A nanobody against a putative acetyltransferase

The starting design was a 114-residue nanobody (VHH) that sat against a patch of strands and loops on a putative acetyltransferase, touching it with all three CDR loops and a little of its framework. The target sequence may be only one domain of that protein. Every structure described here, and every rise, fall or lack of change in affinity, was estimated by computation rather than measured.

Target sequence: MDLLIKQTSMEDFRITENITREAFWNVYKPGCNEHLVLHNLRKSQSNIKELDLVAFYNDQIVGHIISTKAMVVDSQYKEYEVLCVGPLSVLPNFQKKGIGGRLLKESIEIARSLGFRGMILFGNPDYYHRFGFRNAKEFEITTKDFQNFEPFMALELFEKAFIDVRGRFIEDESFNVNEDELNEFEKQFPYKEKQITDTQLKM

Starting nanobody sequence: QVQLVESGGGLVQVGGSLRLSCVVSGSSFSFSIVGWYRQAPGKRREMVADITGLGVTNYAGSVKGRFTISRDNAKKTSYLQMNNVKPEDTGVYYCRLISVKGYWGQGTQVTVSS

The predicted pose of the binder on its target:
């Protein structure tokens, strides 16, 4: 098995957008917007090139992960820099081969080596718990609307990294895209049927 | 680019009312947290209130019960209704998008006179 993880080069950006579109299509809603989120994150000041990674499997790009700058804002409005993880994408035909885990582990190690305190994401607890992610409520970290729920998870990159970091998690504005922008962006991609599926009921 | 423009400041008597407005352009306003801050002469800028895209509000203790923050997403506008104003409310009022980048308005002066 020949799996290689590398920093994404600019010539592969559209490939990674296609992979993201395929991986998220119809998963959380009819269609998806995560490929547009990815597109916009790369233009944001929150972009971190070292944390934009592709996975090659037998010389084919089959997976992608990006992590970007975010913050936790406490009750005194002090701001603490953290990372937002995502999107993390593996082409459907290559899923369940450990590729996503390798991307995540490499991202974690690079983030640690760059000196970041922690990573925060929305994801399936059954998957992310094995990588050390715990529910964000354990750190007194909430969404920007003061809420917690099962998919909202955080990872300390060093011991006690969150000991004094409490408050509202705020991710880059690129994670918020409107339907008109998405409809225009979709013109650059092949037609793909939107469907209602049972994976959408887990929301 | 993102711009925030405050308006509605001016002179108001103790116990009176004033409504501030903040018009935001160049952002996806509906998802942003909008905050109002103020700065009195010789003091640090302090938070007054904020409101999330879902309408969840948060207030500084000094203004709770007297000030009301609101937003109109269609107009990309936040309002700060200031009631029963006190001399301590005098200062320059700034609106802000509470975000990773952080965007500030130019400010509007509120002066409370007796």
């Amino acid at each position: 098995m020949d799996l290689l993880i590398k920093q994404t080069s600019m010539e592969d950006f559209r490939i990674t957008e296609n992979i993201t579109r395929e991986a998220f299509w119809n998963v959380y809603k009819p269609g998806c917007n995560e490929h547009l989120v990815l597109h916009n994150l790369r233009k944001s000041q929150s972009n971190i090139k070292e944390l934009d990674l592709v996975a090659f499997y037998n010389d084919q790009i089959v997976g992608h992960i990006i992590s970007t700058k975010a913050m936790v804002v406490d009750s005194q409005y002090k701001e603490y820099e953290v990372l937002c993880v995502g999107p993390l994408s593996v082409l459907p035909n290559f899923q369940k081969k450990g590729i996503g885990g390798r991307l995540l582990k490499e991202s974690i190690e690079i983030a640690r080596s760059l000196g970041f305190r922690g990573m925060i994401l929305f994801g399936n607890p059954d998957y992310y718990h094995r990588f050390g992610f715990r529910n964000a409520k354990e750190f007194e970290i909430t969404t920007k609307d003061f809420q917690n729920f099962e998919p909202f998870m955080a990872l300390e990159l060093f011991e006690k990294a969150f000991i004094d970091v409490r408050g509202r998690f705020i991710e880059d504005e690129s994670f918020n895209v409107n339907e008109d922008e998405l409809n225009e962006f979709e013109k650059q991609f092949p037609y793909k049927e939107k469907q209602i599926t049972d994976t959408q009921l887990k929301m | 680019q993102v711009q925030l423009v405050e308006s509605g400041g001016g002179l108001v008597q103790v116990g009176g009312s004033l409504r501030l407005s903040c018009v935001v352009s160049g952002s996806s306003f509906s998802f942003s947290i909008v905050g109002w801050y103020r700065q009195a002469p010789g003091k640090r800028r302090e938070m007054v209130a904020d409101i999330t895209g879902l309408g969840v509000t948060n207030y500084a203790g000094s203004v709770k019960g007297r000030f009301t923050i609101s937003r109109d997403n269609a107009k990309k506008t936040s309002y700060l209704q200031m009631n029963n104003v006190k001399p301590e409310d005098t200062g320059v009022y700034y609106c802000r998008l509470i975000s990773v980048k952080g965007y500030w308005g130019q400010g509007t002066q509120v002066t409370v006179s007796s």

Residues are numbered sequentially along each chain, not by an antibody scheme. In CDR1, Phe31 made a backbone hydrogen bond to the target's Lys144 and rested against its Asn176, while Ile33 lay against its Lys144 and Ile170. In CDR2, Thr52, Leu54 and Val56 met the target loop carrying Asp145 and Phe146, and Asp50 formed a salt bridge with the target's Arg168. The target's Tyr77, on a strand, was hydrogen bonded to the nanobody's Asp50 and Asn58 and flanked by framework Met47 and CDR3 Ile98. Elsewhere in CDR3, Arg96 paired with the target's Glu79, Val100 touched its Ala70, and Lys101 its Gln45. Each step was made on the best design up to that point, called the working design, and was compared with it.

The first step put isoleucine in place of Asn58 in CDR2, and predicted affinity increased. The asparagine had hydrogen bonded to the target's Tyr77, whereas the isoleucine lay against the target's Phe146. A branched hydrocarbon suits the face of an aromatic ring, and that contact was apparently worth more than the hydrogen bond, perhaps because Tyr77 still had a polar partner in Asp50. Ile58 was carried forward.

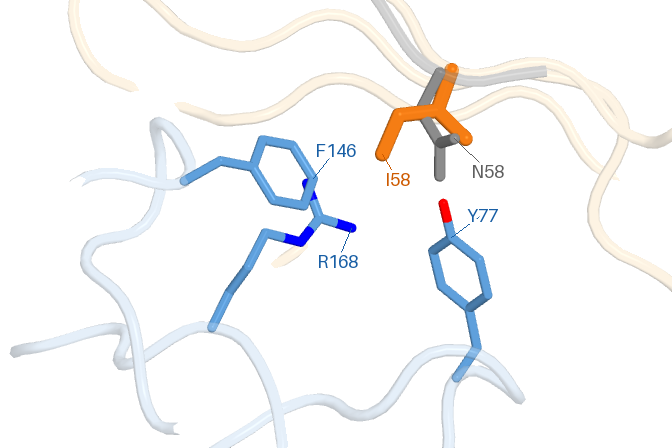
Isoleucine (orange) in place of the nanobody's Asn58 (gray), with the target's Tyr77, Phe146 and Arg168 in blue. Each close-up shows one of several predicted models, with close polar atoms joined by dashes; the discussion ignores those that don't recur across predictions.

Asparagine in place of Asp50 in CDR2, together with tryptophan in place of Val100 in CDR3, decreased predicted affinity sharply. Asp50 had engaged both Tyr77 and Arg168 of the target, and Val100 had touched its Ala70. The variant could not be placed on the target with confidence, so its contacts were unknown. Asparagine lacks the charge needed for a salt bridge, and tryptophan may have been too big for the valine's space, but either could have been responsible. Neither was kept.

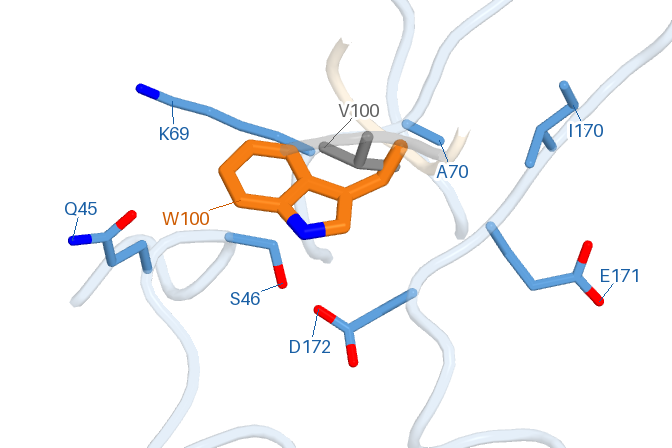
Tryptophan in place of Val100, with target residues including Ala70, Ile170, Glu171 and Asp172.

With phenylalanine in place of Ser32 in CDR1, predicted affinity increased. The serine had only grazed Glu173, on a target helix, while the ring reached far enough to lie against it. Glutamate has a short hydrocarbon stretch below its charged tip that can support such a contact. Nearby, the nanobody's Phe31 gained contact with the target's Lys144 and Glu173, and its Ser28 formed a hydrogen bond to the target's Asn176, suggesting that the whole loop had settled more closely. Phe32 joined Ile58 in the working design.

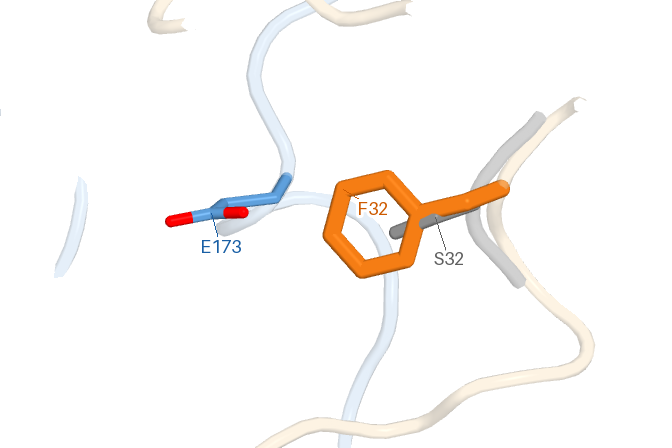
Phenylalanine in place of Ser32, beside the target's Glu173.

The next step placed tyrosine at Val56 in CDR2 and phenylalanine at Ser99 in CDR3, and predicted affinity decreased greatly. Val56 had rested on the target's Phe146, and Ser99 had just brushed its Met71 and Ile170. No reliable model of the new complex emerged. Both changes put a large ring where a small side chain had been, so crowding was plausible, though it could not be assigned to either site. The pair was dropped.

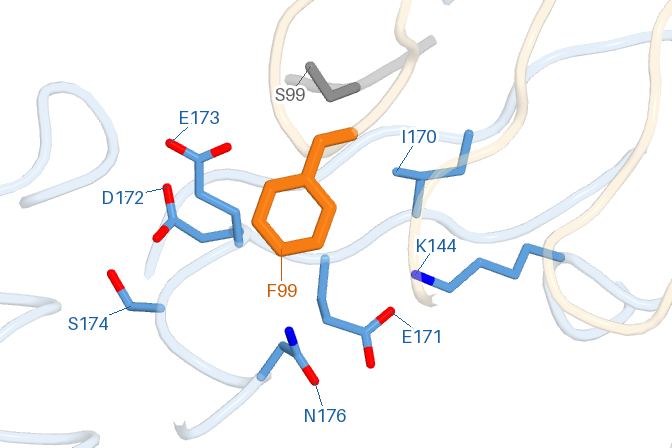
Phenylalanine in place of Ser99, laid onto the earlier design's pose, with target residues including Ile170, Glu171 and Glu173.

Lysine in place of Leu54 in CDR2 left predicted affinity about the same. The leucine had lain against the target's Asp145 and made a backbone hydrogen bond to it. The lysine kept the side-chain contact but not the hydrogen bond, and it formed no salt bridge despite the opposite charges. Its long hydrocarbon stem probably did much the same job as leucine. Leu54 stayed.

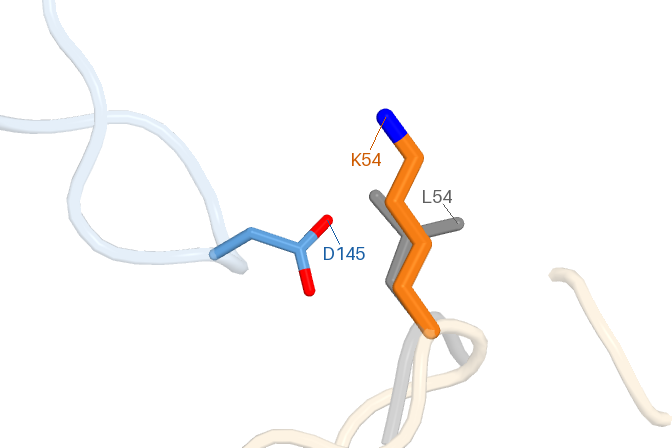
Lysine in place of Leu54, beside the target's Asp145.

Tryptophan in place of Ile58 brought a large decrease in predicted affinity. The isoleucine had lain against the target's Phe146, but the tryptophan leaned on its Tyr77 instead. Contacts were also lost in every CDR: Phe31 no longer pressed against the target's Lys144, Leu54 lost its backbone hydrogen bond to Asp145, and Ile98 left Tyr77. Such scattered losses suggested that the bulky ring had shifted the nanobody as a whole. The working design kept its isoleucine.

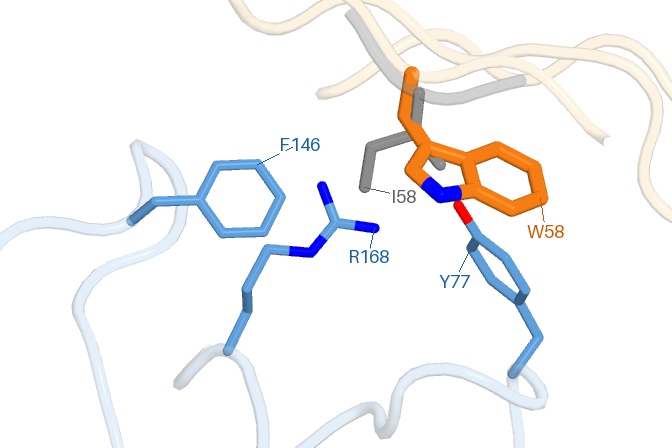
Tryptophan in place of Ile58, with the target's Tyr77, Phe146 and Arg168.

When tyrosine replaced Leu54 in CDR2 and glycine replaced Tyr103 in CDR3, predicted affinity decreased steeply. Tyr54 still touched the target's Asp145, though without the backbone hydrogen bond. Tyr103 had both lain against the target's Glu173 and hydrogen bonded to it, and glycine made no lasting contact. Since the lysine variant had lost the same bond at position 54 at no evident cost, removing Tyr103 seemed the likelier cause, but neither change was tested alone. Both were discarded.

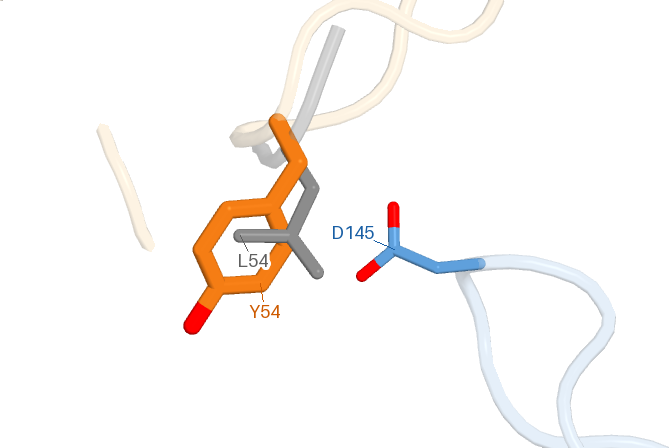
Tyrosine in place of Leu54, beside the target's Asp145.

Arginine in place of Leu54 made no appreciable difference to predicted affinity. It kept contact with the target's Asp145 and formed a salt bridge with it, while the backbone hydrogen bond disappeared. A charge pair on a protein surface competes with water and restrains a flexible side chain, which may be why this one brought no net gain. Leucine was again retained.

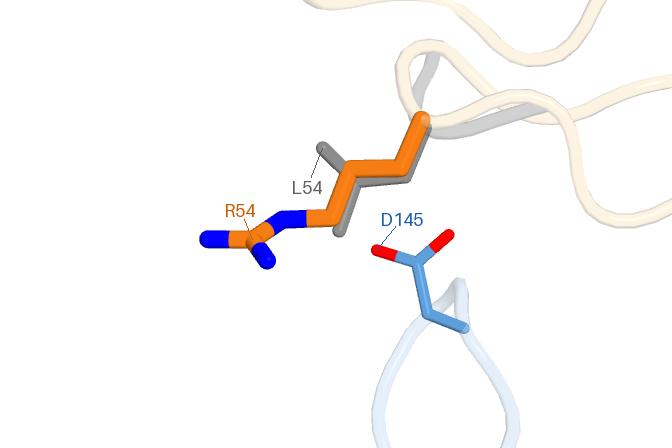
Arginine in place of Leu54, beside the target's Asp145.

Predicted affinity decreased with tyrosine in place of Phe31 in CDR1. Both rings lay against the target's Lys144, Glu173 and Asn176. The tyrosine gained a hydrogen bond to the backbone of the target's Glu171, but the backbone hydrogen bond to Lys144 was lost. Accommodating the extra hydroxyl may have moved the residue enough to make this a poor exchange, and Phe31 remained.

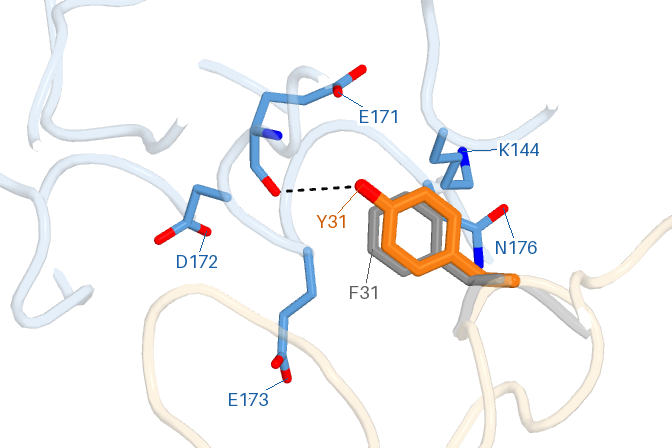
Tyrosine in place of Phe31, with the target's Lys144, Glu171, Asp172, Glu173 and Asn176.

Tyrosine in place of Ile33 in CDR1, combined with arginine in place of Leu54, decreased predicted affinity by a wide margin. In the working design, Ile33 nestled among the target's Lys144, Arg168 and Ile170, and Leu54 met its Asp145. The variant had no dependable position on the target. Because Arg54 alone had been neutral, the tyrosine was the probable cause, perhaps being too large for the space between those residues. Neither change was adopted.

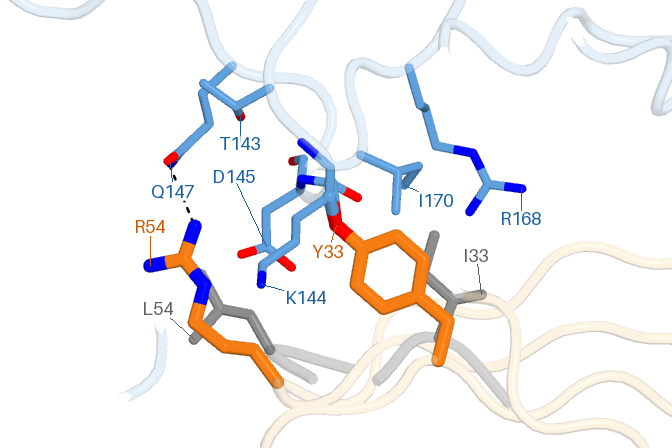
Tyrosine in place of Ile33 and arginine in place of Leu54, with target residues including Lys144, Asp145, Arg168 and Ile170.

Glutamine in place of Ile33, made alone, also produced a large decrease in predicted affinity. The isoleucine's contacts with the target's Lys144, Arg168 and Ile170 gave way to an uncertain arrangement. Taken with the tyrosine result, this suggested a site suited to a compact nonpolar side chain, which can lie against Ile170 and the hydrocarbon stems of the two basic residues. Ile33 was kept.

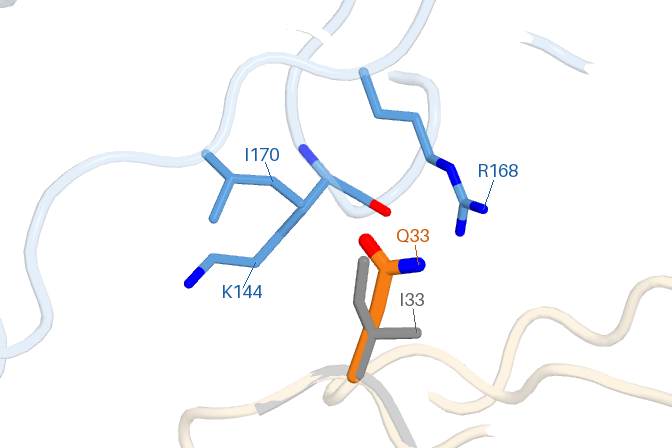
Glutamine in place of Ile33, laid onto the earlier design's pose, with the target's Lys144, Arg168 and Ile170.

A step to arginine in place of Thr52 in CDR2 decreased predicted affinity heavily. The threonine had sat against the target's Asp145 and hydrogen bonded to it, and the arginine variant yielded no trustworthy complex. Although arginine could in principle pair with the aspartate, it is much longer and would bring positive charge near the target's Lys144 and Arg168. Crowding or repulsion might explain the result. The change was set aside.

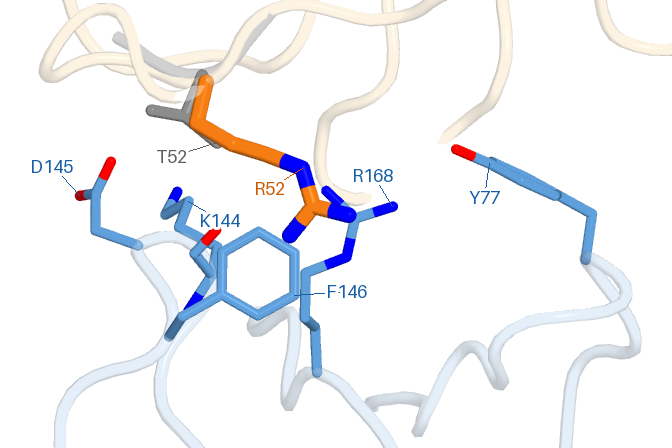
Arginine in place of Thr52, laid onto the earlier design's pose, with target residues including Lys144, Asp145 and Arg168.

With valine in place of Thr52, predicted affinity decreased. Valine has nearly the shape of threonine, with a methyl group where the hydroxyl was. It still touched the target's Asp145 and also reached Phe146, but the hydrogen bond was gone. The close match in shape pointed to the hydroxyl as the useful feature, and Thr52 stayed.

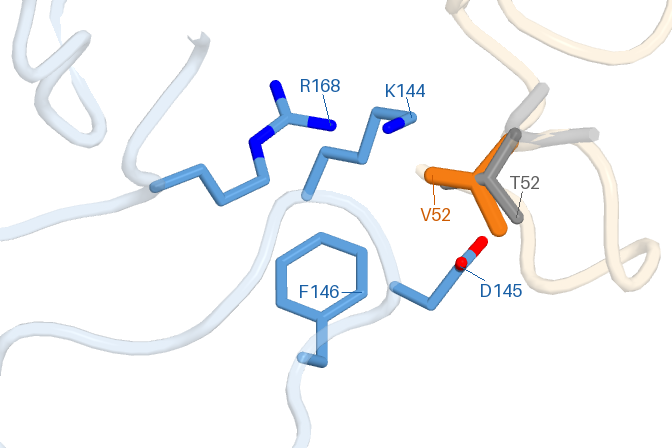
Valine in place of Thr52, with the target's Lys144, Asp145, Phe146 and Arg168.

Two changes in CDR3, isoleucine in place of Ser99 and arginine in place of Lys101, led to a steep decrease in predicted affinity. Ser99 had been at the fringe of the target's Met71 and Ile170, and Lys101 had touched its Gln45. The variant's placement was too uncertain to show what replaced these contacts. As in the earlier pair containing Phe99, position 99 had been enlarged, which hinted at limited room there, but both times another change had come with it. The working design was unaltered.

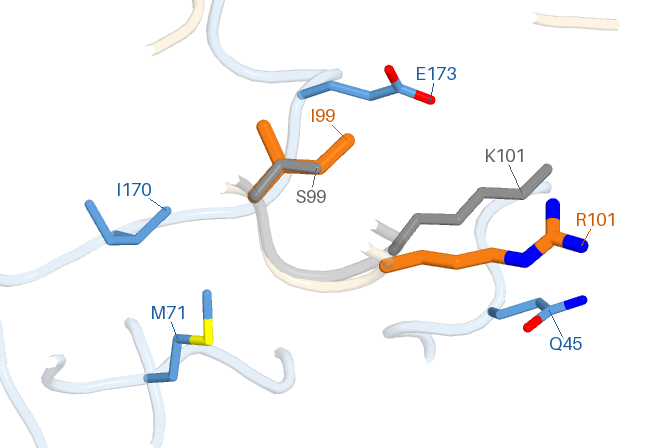
Isoleucine in place of Ser99 and arginine in place of Lys101, with the target's Gln45, Met71, Ile170 and Glu173.

Glutamine in place of Asp50 decreased predicted affinity greatly. The aspartate had made a salt bridge with the target's Arg168 and a hydrogen bond to its Tyr77. Glutamine, longer and neutral, managed only a hydrogen bond to Arg168 and touched Tyr77 without bonding to it. The nanobody's Thr52 and Leu54 also loosened on the target's Asp145, and Ile98 lost Tyr77. A short, charged side chain here appeared to help position much of the interface, so Asp50 was retained.

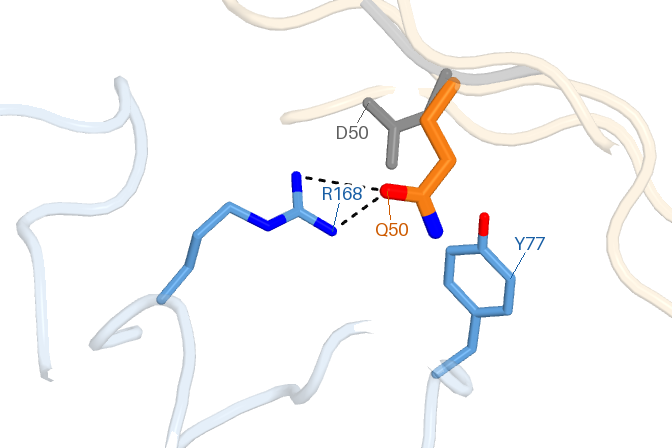
Glutamine in place of Asp50, with the target's Tyr77 and Arg168.

Isoleucine in place of Val56 in CDR2, along with glycine in place of Ser99 in CDR3, increased predicted affinity. With one more carbon than valine, Ile56 kept the target's Phe146 and also reached its Asp145. Gly99, like the serine, only skimmed the target's Met71 and Ile170. Elsewhere, Phe31 gained contact with the target's Glu171 and Asp172, and Val100 with Glu171. Ser28 lost its hydrogen bond to Asn176, and Tyr103 no longer lay against Glu173, though it remained hydrogen bonded to it. Better filling at position 56, a closer approach allowed by glycine, or both could account for the gain. Both changes entered the working design.

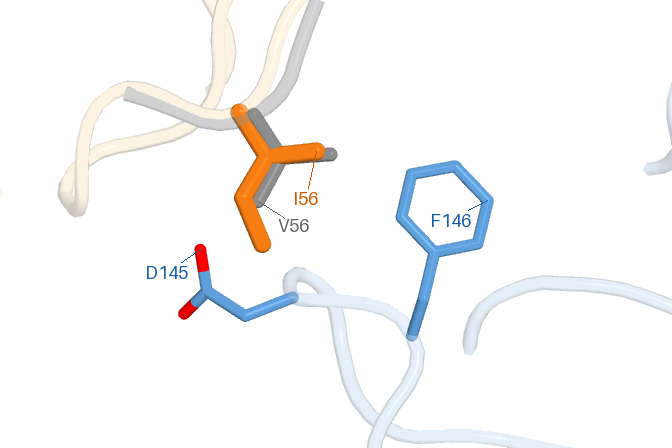
Isoleucine in place of Val56, with the target's Asp145 and Phe146.

Predicted affinity decreased sharply when tyrosine took the place of Arg96 in CDR3. The arginine had formed a salt bridge with Glu79 on a target strand, and the variant could not be confidently positioned. Tyrosine both removed the positive charge and introduced a rigid ring, either of which could have upset the site. It was not kept.

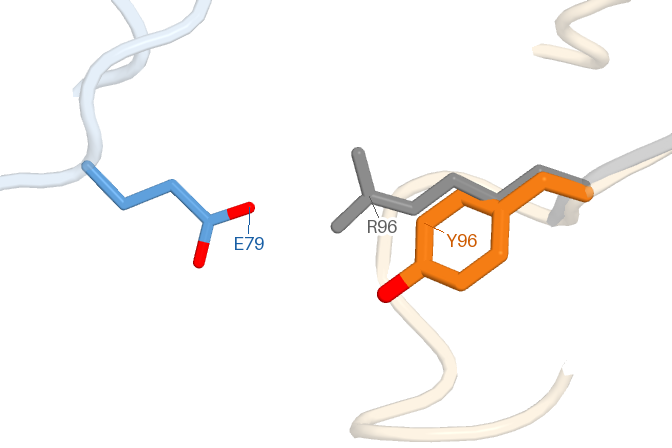
Tyrosine in place of Arg96, laid onto the earlier design's pose, beside the target's Glu79.

Lysine in place of Arg96 left predicted affinity essentially unchanged. It formed a salt bridge with the target's Glu79 just as arginine had. Set beside the tyrosine result, this suggested that the site needed a positive charge on a long, flexible side chain more than arginine's particular shape. Arg96 remained.

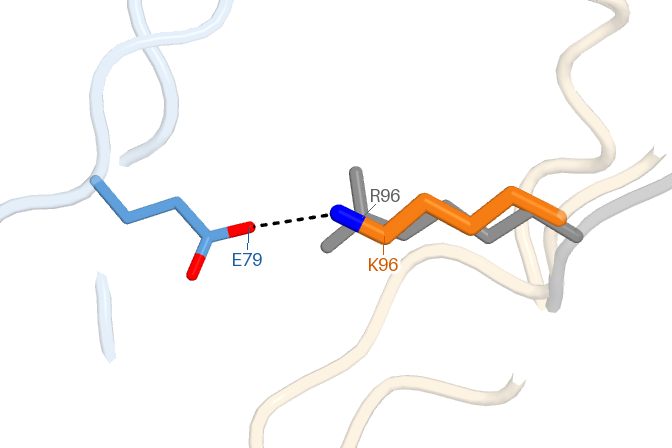
Lysine in place of Arg96, beside the target's Glu79.

The best design overall carried phenylalanine in place of Ser32, isoleucine in place of both Val56 and Asn58, and glycine in place of Ser99. Its predicted affinity was far higher than that of the starting design, and its interface was modelled with confidence.

Final nanobody sequence: QVQLVESGGGLVQVGGSLRLSCVVSGSSFSFFIVGWYRQAPGKRREMVADITGLGITIYAGSVKGRFTISRDNAKKTSYLQMNNVKPEDTGVYYCRLIGVKGYWGQGTQVTVSS

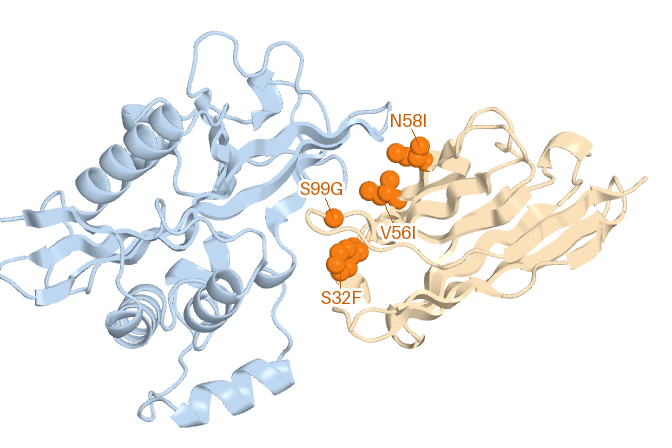
The whole final complex, with the target in pale blue, the nanobody in pale orange and the side chains that differ from the start as orange spheres.

Against this target, the predictions favored a few well-matched polar anchors surrounded by nonpolar side chains of the right size. The anchors were aspartate at nanobody position 50 for the target's Arg168 and Tyr77, threonine at 52 for its Asp145, and arginine or lysine at 96 for its Glu79. Tyr103, bonded to the target's Glu173, also looked worth keeping, though it was never changed alone. Phenylalanine was preferred at 31 and 32, beside Glu173, and isoleucine at 33, against Lys144 and Arg168, and at 58, against Phe146. Isoleucine at 56 and glycine at 99 were supported only as a pair. Position 54 was the most forgiving, accepting leucine, lysine or arginine. The predictions argued against neutralizing the charged anchors, replacing the threonine at 52, adding a hydroxyl to the ring at 31, putting a polar or bulky residue at 33 and putting tryptophan at 58. Less certainly, they also disfavored large side chains at 56, 99 and 100.